# Nanobody substitutions against Pseudomonas ABC-three component system middle component 7

Target sequence: MPSKFTKLEESTIFKMHAILAEKEPGETVAQAFAKTRDQFLDASEFLAAMDVLFFLGYLDVQSEAGVIEYA

Starting nanobody (VHH): QVQLQESGGGLVQPGGSLRLSCAASGLINDNDLMSWYRQAPGKERELVATTLSALGLTQYADSVKGRFTISRDNAKNTVSLQMNSLKPEDTAVYYCNLDGVRRGRIENYWGQGTQVTVSS

In silico complex, binder last:
Amino acid sequence: MPSKFTKLEESTIFKMHAILAEKEPGETVAQAFAKTRDQFLDASEFLAAMDVLFFLGYLDVQSEAGVIEYA
Amino acid sequence: QVQLQESGGGLVQPGGSLRLSCAASGLINDNDLMSWYRQAPGKERELVATTLSALGLTQYADSVKGRFTISRDNAKNTVSLQMNSLKPEDTAVYYCNLDGVRRGRIENYWGQGTQVTVSS
Repeated sequence: MPSKFTKLEESTIFKMHAILAEKEPGETVAQAFAKTRDQFLDASEFLAAMDVLFFLGYLDVQSEAGVIEYA
Repeated sequence: QVQLQESGGGLVQPGGSLRLSCAASGLINDNDLMSWYRQAPGKERELVATTLSALGLTQYADSVKGRFTISRDNAKNTVSLQMNSLKPEDTAVYYCNLDGVRRGRIENYWGQGTQVTVSS
């Protein structure tokens, strides 16, 4: 069980690059996923990469509008 | 400002090894995404390896897994790529890359690249 979680985190660091490479000011989480969708297995994998970026201080998300605030 | 300088490229026979090094002018943070990319002539630049010290995570492209090892030397402020069992398809210009947050902004830095040629 912990190995599944750890393996997911390891796999997401490559995919964090996809989000950063395509970042656009003012885009929503849905818009960011839509334009990078071919690089992710599903939305869950995308959100895991977003969570790591949030944890590291690269972005924040406005809860009401779902707008990404990149650093 | 961070400046990145690659070294260690060259000509090597198939099955050989090379060690690339990337020296940074400024301090590399544990939250930085330190990566190696490569670009062969006529091809798109591709991500080869990434390391994220804050989480102790490292990942490789499938094409190099088991053969390449990315590592970080805090004392020398460098990131290295050990390349073993080299194949002709590894021939490319290799670039060091840093994504980090500096002064509240995402910043991305590239080195100038170092040529690796694998040929008999």

The target is middle component 7 of a Pseudomonas ABC-three component system, or possibly one domain of it. The site includes helical residues Ile13, Phe14, Met16, His17, Leu20 and Leu56, loop residues Tyr58 and Ala71, and strand residue Tyr70. Initially, the nanobody's Ser35, Tyr37 and Thr50 hydrogen-bond to target His17, CDR2 covers target Ile13, and CDR3 reaches target Tyr58 and Ala71.

All structures and binding outcomes here come from computation, not experiment. Numbering is sequential along each chain, with no antibody scheme. Substitutions are always in the nanobody, and each mutant is compared with the parent, the best design so far.

## Glu107Arg

Glu107Arg in CDR3 comes out far behind in the prediction. The glutamate has no stable contact with the target, yet reversing its charge leaves the mutant without a reliable binding pose. The contacts do not explain this.

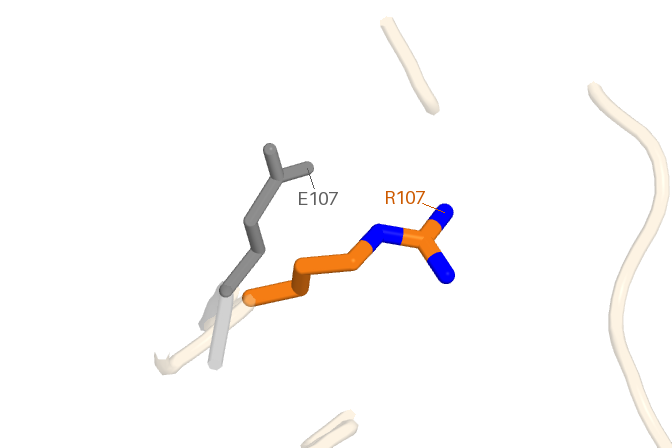
Glu107Arg on the parent's pose, with the old side chain gray and the new orange; target residues, blue in close-ups, are too distant to appear. Each close-up shows one of several predicted models, with close polar atoms joined by dashes; the text counts only contacts that most of the models share.

## Asp99Ile

Asp99Ile in CDR3 comes out ahead in the prediction and becomes the parent. Isoleucine keeps the backbone hydrogen bond to target Tyr58 but loses the aspartate's contact with target Leu20. Nanobody Gln59 now rests against target Glu10, and nanobody Lys65 forms a salt bridge with that glutamate. Removing a negative charge from largely nonpolar surroundings may be the benefit.

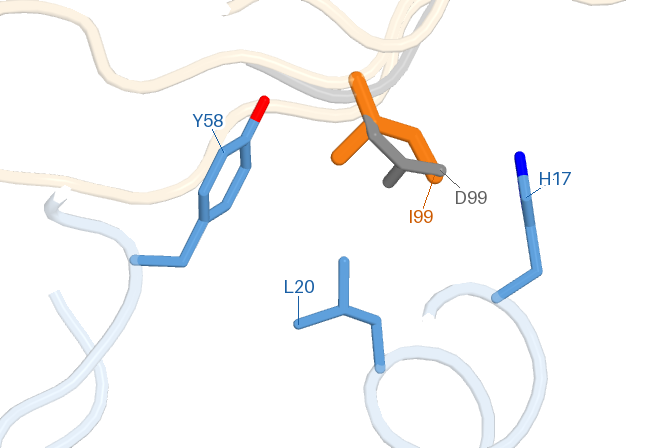
Asp99Ile with target His17, Leu20 and Tyr58.

## Ser35Asn and Leu52Phe

Together, Ser35Asn in CDR1 and Leu52Phe in CDR2 fall far behind in the prediction. The parent's serine hydrogen-bonds to target His17, and its leucine lies against target Met16 and Leu56. The mutant cannot be placed with confidence, and either larger side chain might crowd the interface.

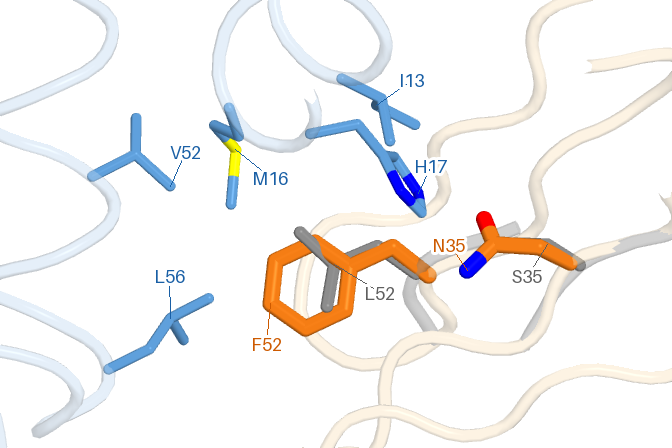
Ser35Asn and Leu52Phe on the parent's pose, with target Ile13, Met16, His17, Val52 and Leu56.

## Ser35Gln

The prediction puts Ser35Gln far behind. No dependable pose emerges once the serine that bonds to target His17 is replaced. Glutamine can also form hydrogen bonds, so its length may be the problem, as could asparagine's extra bulk.

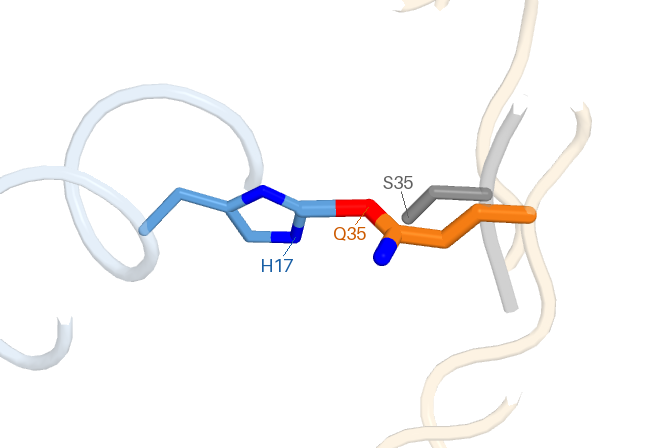
Ser35Gln with target His17.

## Leu52Gly and Gly104Pro

Leu52Gly with Gly104Pro in CDR3 ends up far behind in the prediction. Its binding pose is uncertain. Glycine removes the side chain that meets target Met16 and Leu56, while proline restricts the backbone at a position that only grazes target Ala71. Either could be responsible.

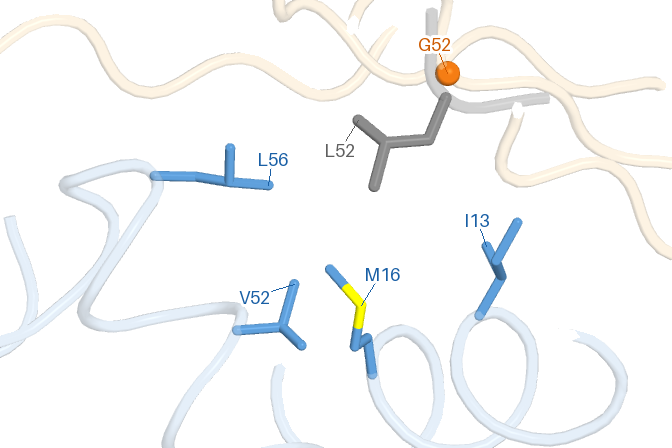
Leu52Gly on the parent's pose, with target Ile13, Met16, Val52 and Leu56.

## Leu52Ile and Leu57Phe

The CDR2 pair Leu52Ile and Leu57Phe comes out far behind in the prediction. Ile52 retains target Met16 and Leu56 and adds Ile13, while Phe57 keeps target Ile13 and trades Glu9 for Leu8. Nanobody Leu55 shifts from target Val52 to Leu56, and CDR1 gains contacts with target Leu56 and Tyr58. Nothing in this rearrangement clearly accounts for the drop.

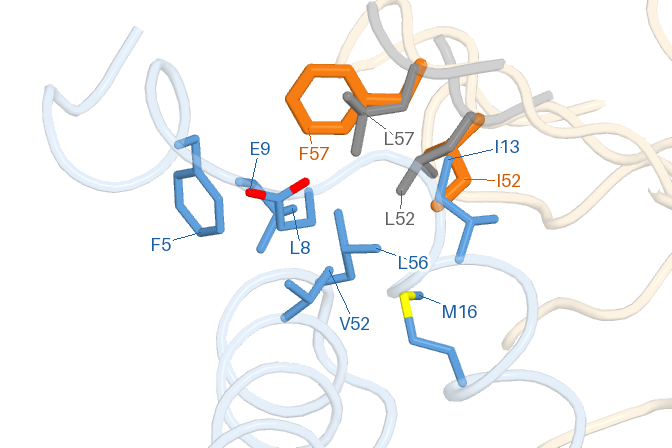
Leu52Ile and Leu57Phe with nearby target residues, including Leu8, Ile13, Met16 and Leu56.

## Asp32Phe

With Asp32Phe in CDR1, predicted binding drops far behind the parent's. Both side chains merely brush target Tyr58. Elsewhere, nanobody Val101 exchanges target Ala71 for Gly57, nanobody Ile106 loses target Tyr70, and nanobody Leu52 loses target Met16. The ring may disturb neighboring loops without finding a partner of its own.

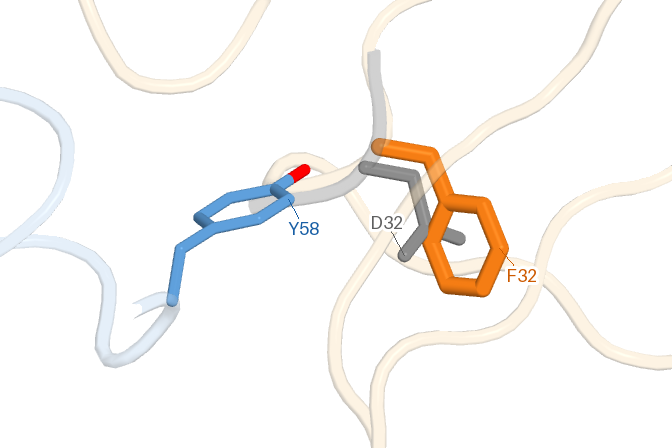
Asp32Phe with target Tyr58.

## Leu33Met and Gly104Leu

Leu33Met in CDR1, combined with Gly104Leu, comes out behind in the prediction. Methionine keeps target Met16 and His17 and extends to Ile13 and Tyr58, while Leu104, like the glycine, hardly reaches target Ala71. Nanobody Thr50 stops packing against target His17, Gln59 loses its packing with target Ile13, and the Lys65 salt bridge disappears. These losses may outweigh methionine's reach, though neither substitution is isolated.

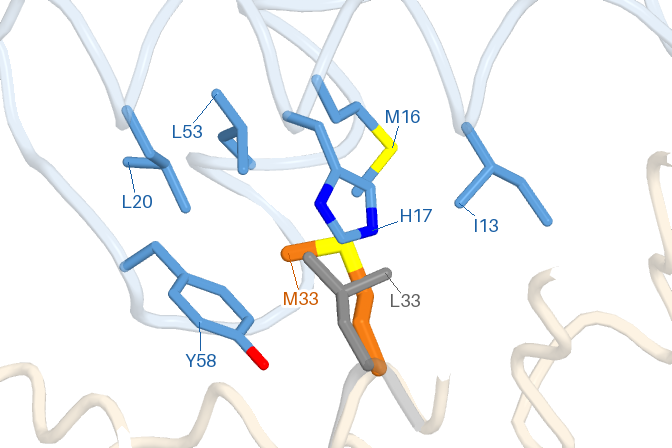
Leu33Met with nearby target residues, including Ile13, Met16, His17 and Tyr58.

## Thr50Tyr

Thr50Tyr in CDR2 trails far behind in the prediction. Threonine nestles among target Ile13, Phe14 and His17 and hydrogen-bonds to the histidine, whereas the mutant has no trustworthy pose. Tyrosine probably cannot fit this space and put its hydroxyl in the same place.

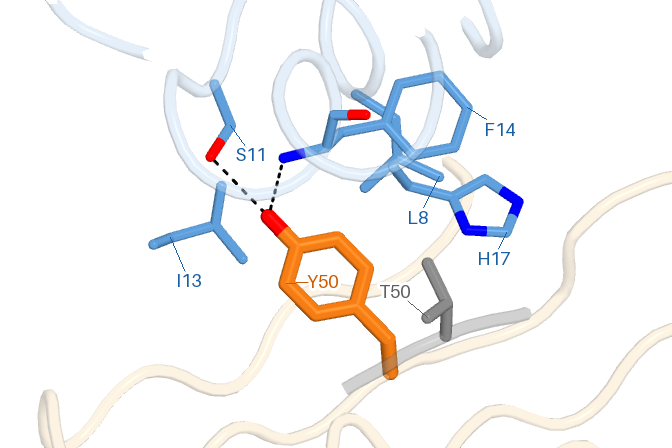
Thr50Tyr with target Leu8, Ser11, Ile13, Phe14 and His17.

## Leu57Ile and Ile106Val

Leu57Ile plus Ile106Val in CDR3 lands far behind in the prediction. Ile57 keeps the leucine's partners, target Glu9 and Ile13. Val106 retains target Lys23, Tyr58 and Ala71, including the backbone-to-backbone hydrogen bond with Ala71, but no longer reaches Tyr70. The shorter side chain may matter, although branching near the backbone at position 57 could too.

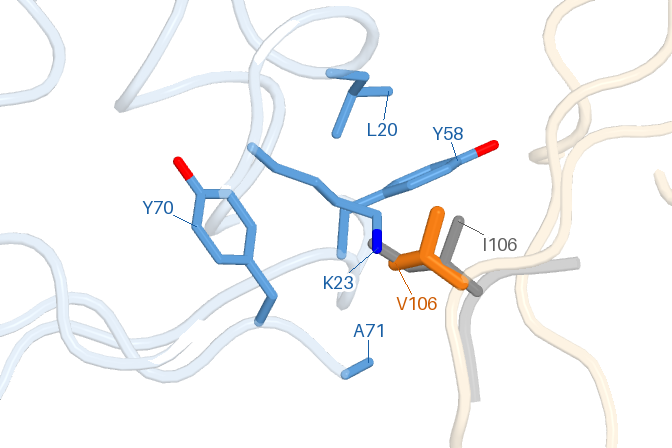
Ile106Val with target Leu20, Lys23, Tyr58, Tyr70 and Ala71.

## Thr50Ile and Ile106Lys

The mutant carrying Thr50Ile and Ile106Lys is far behind in the prediction. Its placement on the target is unresolved. Ile50 lacks the hydroxyl that bonds to target His17, and Lys106 brings a positive charge to a position beside target Lys23, Tyr58 and Tyr70. Both are plausible causes.

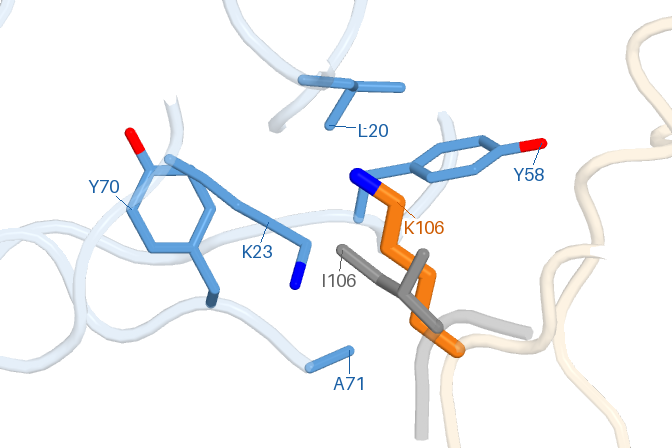
Ile106Lys on the parent's pose, with target Leu20, Lys23, Tyr58, Tyr70 and Ala71.

## Asn31Val and Val101Met

Asn31Val in CDR1 and Val101Met in CDR3 together come out far behind in the prediction. Val31 keeps the backbone hydrogen bond to target Tyr58 but loses Leu56, while Met101 adds target Gly57 to Tyr58 and Ala71. Nanobody Tyr37 and Ile99 now lean on target His17, but nanobody Leu33 loses it, and Ser35 and Thr50 no longer hydrogen-bond to it. The disrupted histidine contacts may explain the decline.

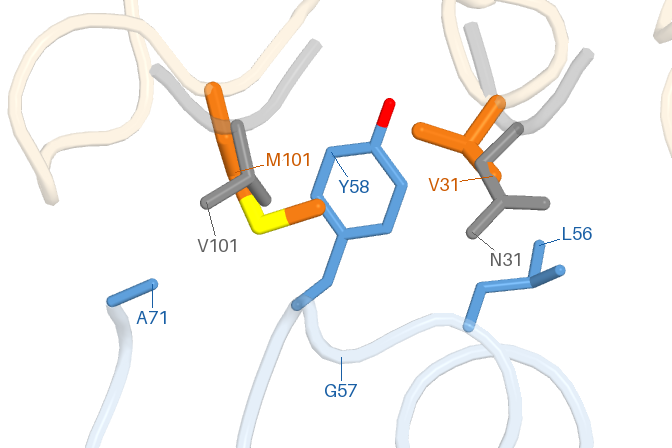
Asn31Val and Val101Met with target Leu56, Gly57, Tyr58 and Ala71.

## Thr58Ser and Gln59Gly

Thr58Ser with Gln59Gly in CDR2 comes out ahead in the prediction, and both pass into the new parent. Position 58 stays peripheral, skimming target Glu10 instead of Ile13. Glycine gives up the glutamine's packing and backbone-directed hydrogen bonds along target residues 10 to 14, and the Lys65 salt bridge also goes.

In exchange, nanobody Asn31 bonds to the backbone of target Leu56, nanobody Ile99 reaches target Leu20, and nanobody Leu52 moves from target Met16 to Ile13. Smaller side chains may let the nanobody settle differently, but the credit belongs to the pair.

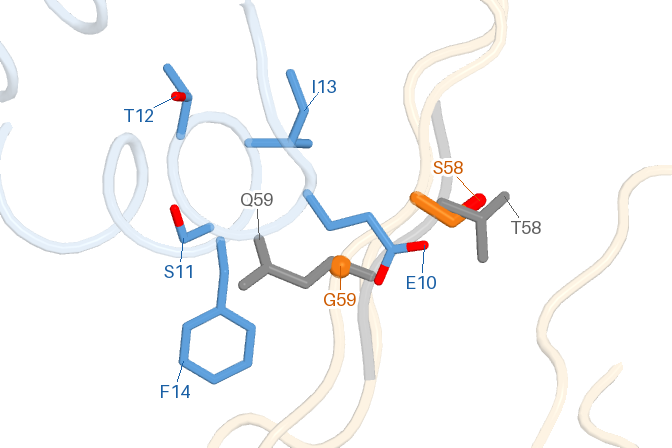
Thr58Ser and Gln59Gly with target Glu10, Ser11, Thr12, Ile13 and Phe14.

## Ile99His

Ile99His comes out about level in the prediction, so the parent keeps isoleucine. Histidine preserves the contact with target Leu20 and the backbone hydrogen bond to target Tyr58, though nanobody Tyr37 loses its bond to target His17. This suggests that shedding aspartate matters more than having an aliphatic side chain here.

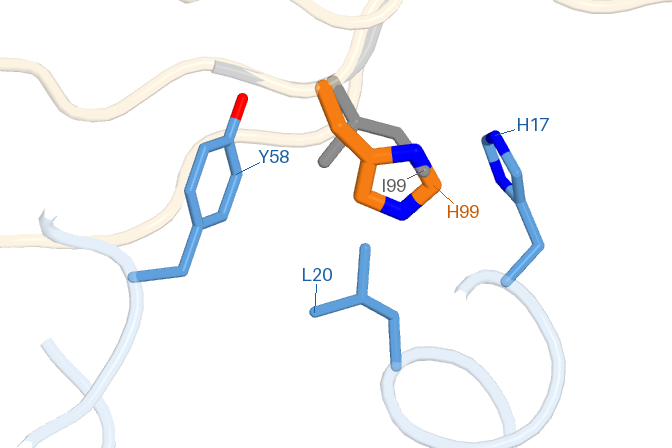
Ile99His with target His17, Leu20 and Tyr58.

## Leu33Arg and Leu52Met

The prediction places Leu33Arg with Leu52Met far behind. In the parent, Leu33 covers target Met16 and His17, and Leu52 covers target Ile13 and Leu56. Replacing both leaves no convincing pose, and this mutant cannot separate their effects.

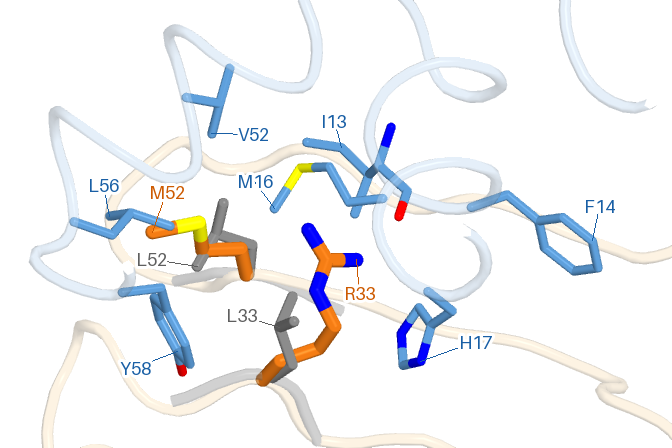
Leu33Arg and Leu52Met on the parent's pose, with nearby target residues including Ile13, Met16, His17 and Leu56.

## Leu33Arg

On its own, Leu33Arg also comes out far behind in the prediction. Again the pose is unreliable, probably because a long, charged side chain suits the surface at target Met16 and His17 poorly. Arginine is enough to explain the preceding result, leaving the effect of Leu52Met unknown.

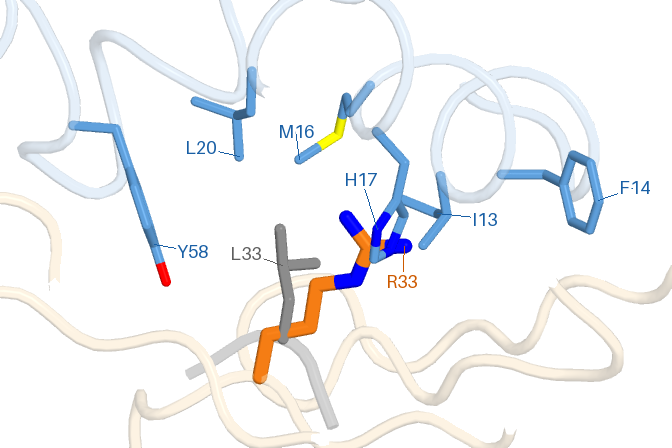
Leu33Arg on the parent's pose, with nearby target residues including Met16, His17 and Tyr58.

## Final design

The best design carries Thr58Ser, Gln59Gly and Asp99Ile. It comes out far ahead of the starting nanobody in the prediction, with a confidently modelled interface.

Final sequence: QVQLQESGGGLVQPGGSLRLSCAASGLINDNDLMSWYRQAPGKERELVATTLSALGLSGYADSVKGRFTISRDNAKNTVSLQMNSLKPEDTAVYYCNLIGVRRGRIENYWGQGTQVTVSS

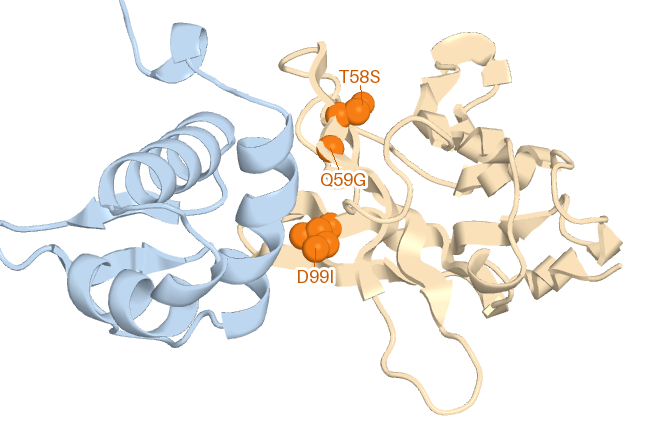
The final complex, with the target pale blue, the nanobody pale orange and the substituted side chains as orange spheres.

## What the target wants

The predictions favor small hydroxyl side chains at nanobody positions 35 and 50, which join Tyr37 in bonding to target His17. Around them, nanobody Leu33, Leu47, Leu52 and Leu57 supply nonpolar contact with the target's helices. Nanobody Val101 and Ile106 cover target Tyr58 and Ala71, with Ile106 also reaching Tyr70, while backbone hydrogen bonds from positions 31, 99 and 106 secure this edge. Support for keeping positions 31, 52, 57, 101 and 106 comes only from paired substitutions and modelled contacts.

Predicted binding also benefits from isoleucine at 99, where histidine does about as well, and from the small Ser58 and Gly59 together. The predictions argue against bulk at 35 or 50, arginine at 33, and the peripheral changes Asp32Phe and Glu107Arg. Added contacts alone are a poor guide, especially when the hydrogen bonds to target His17 give way.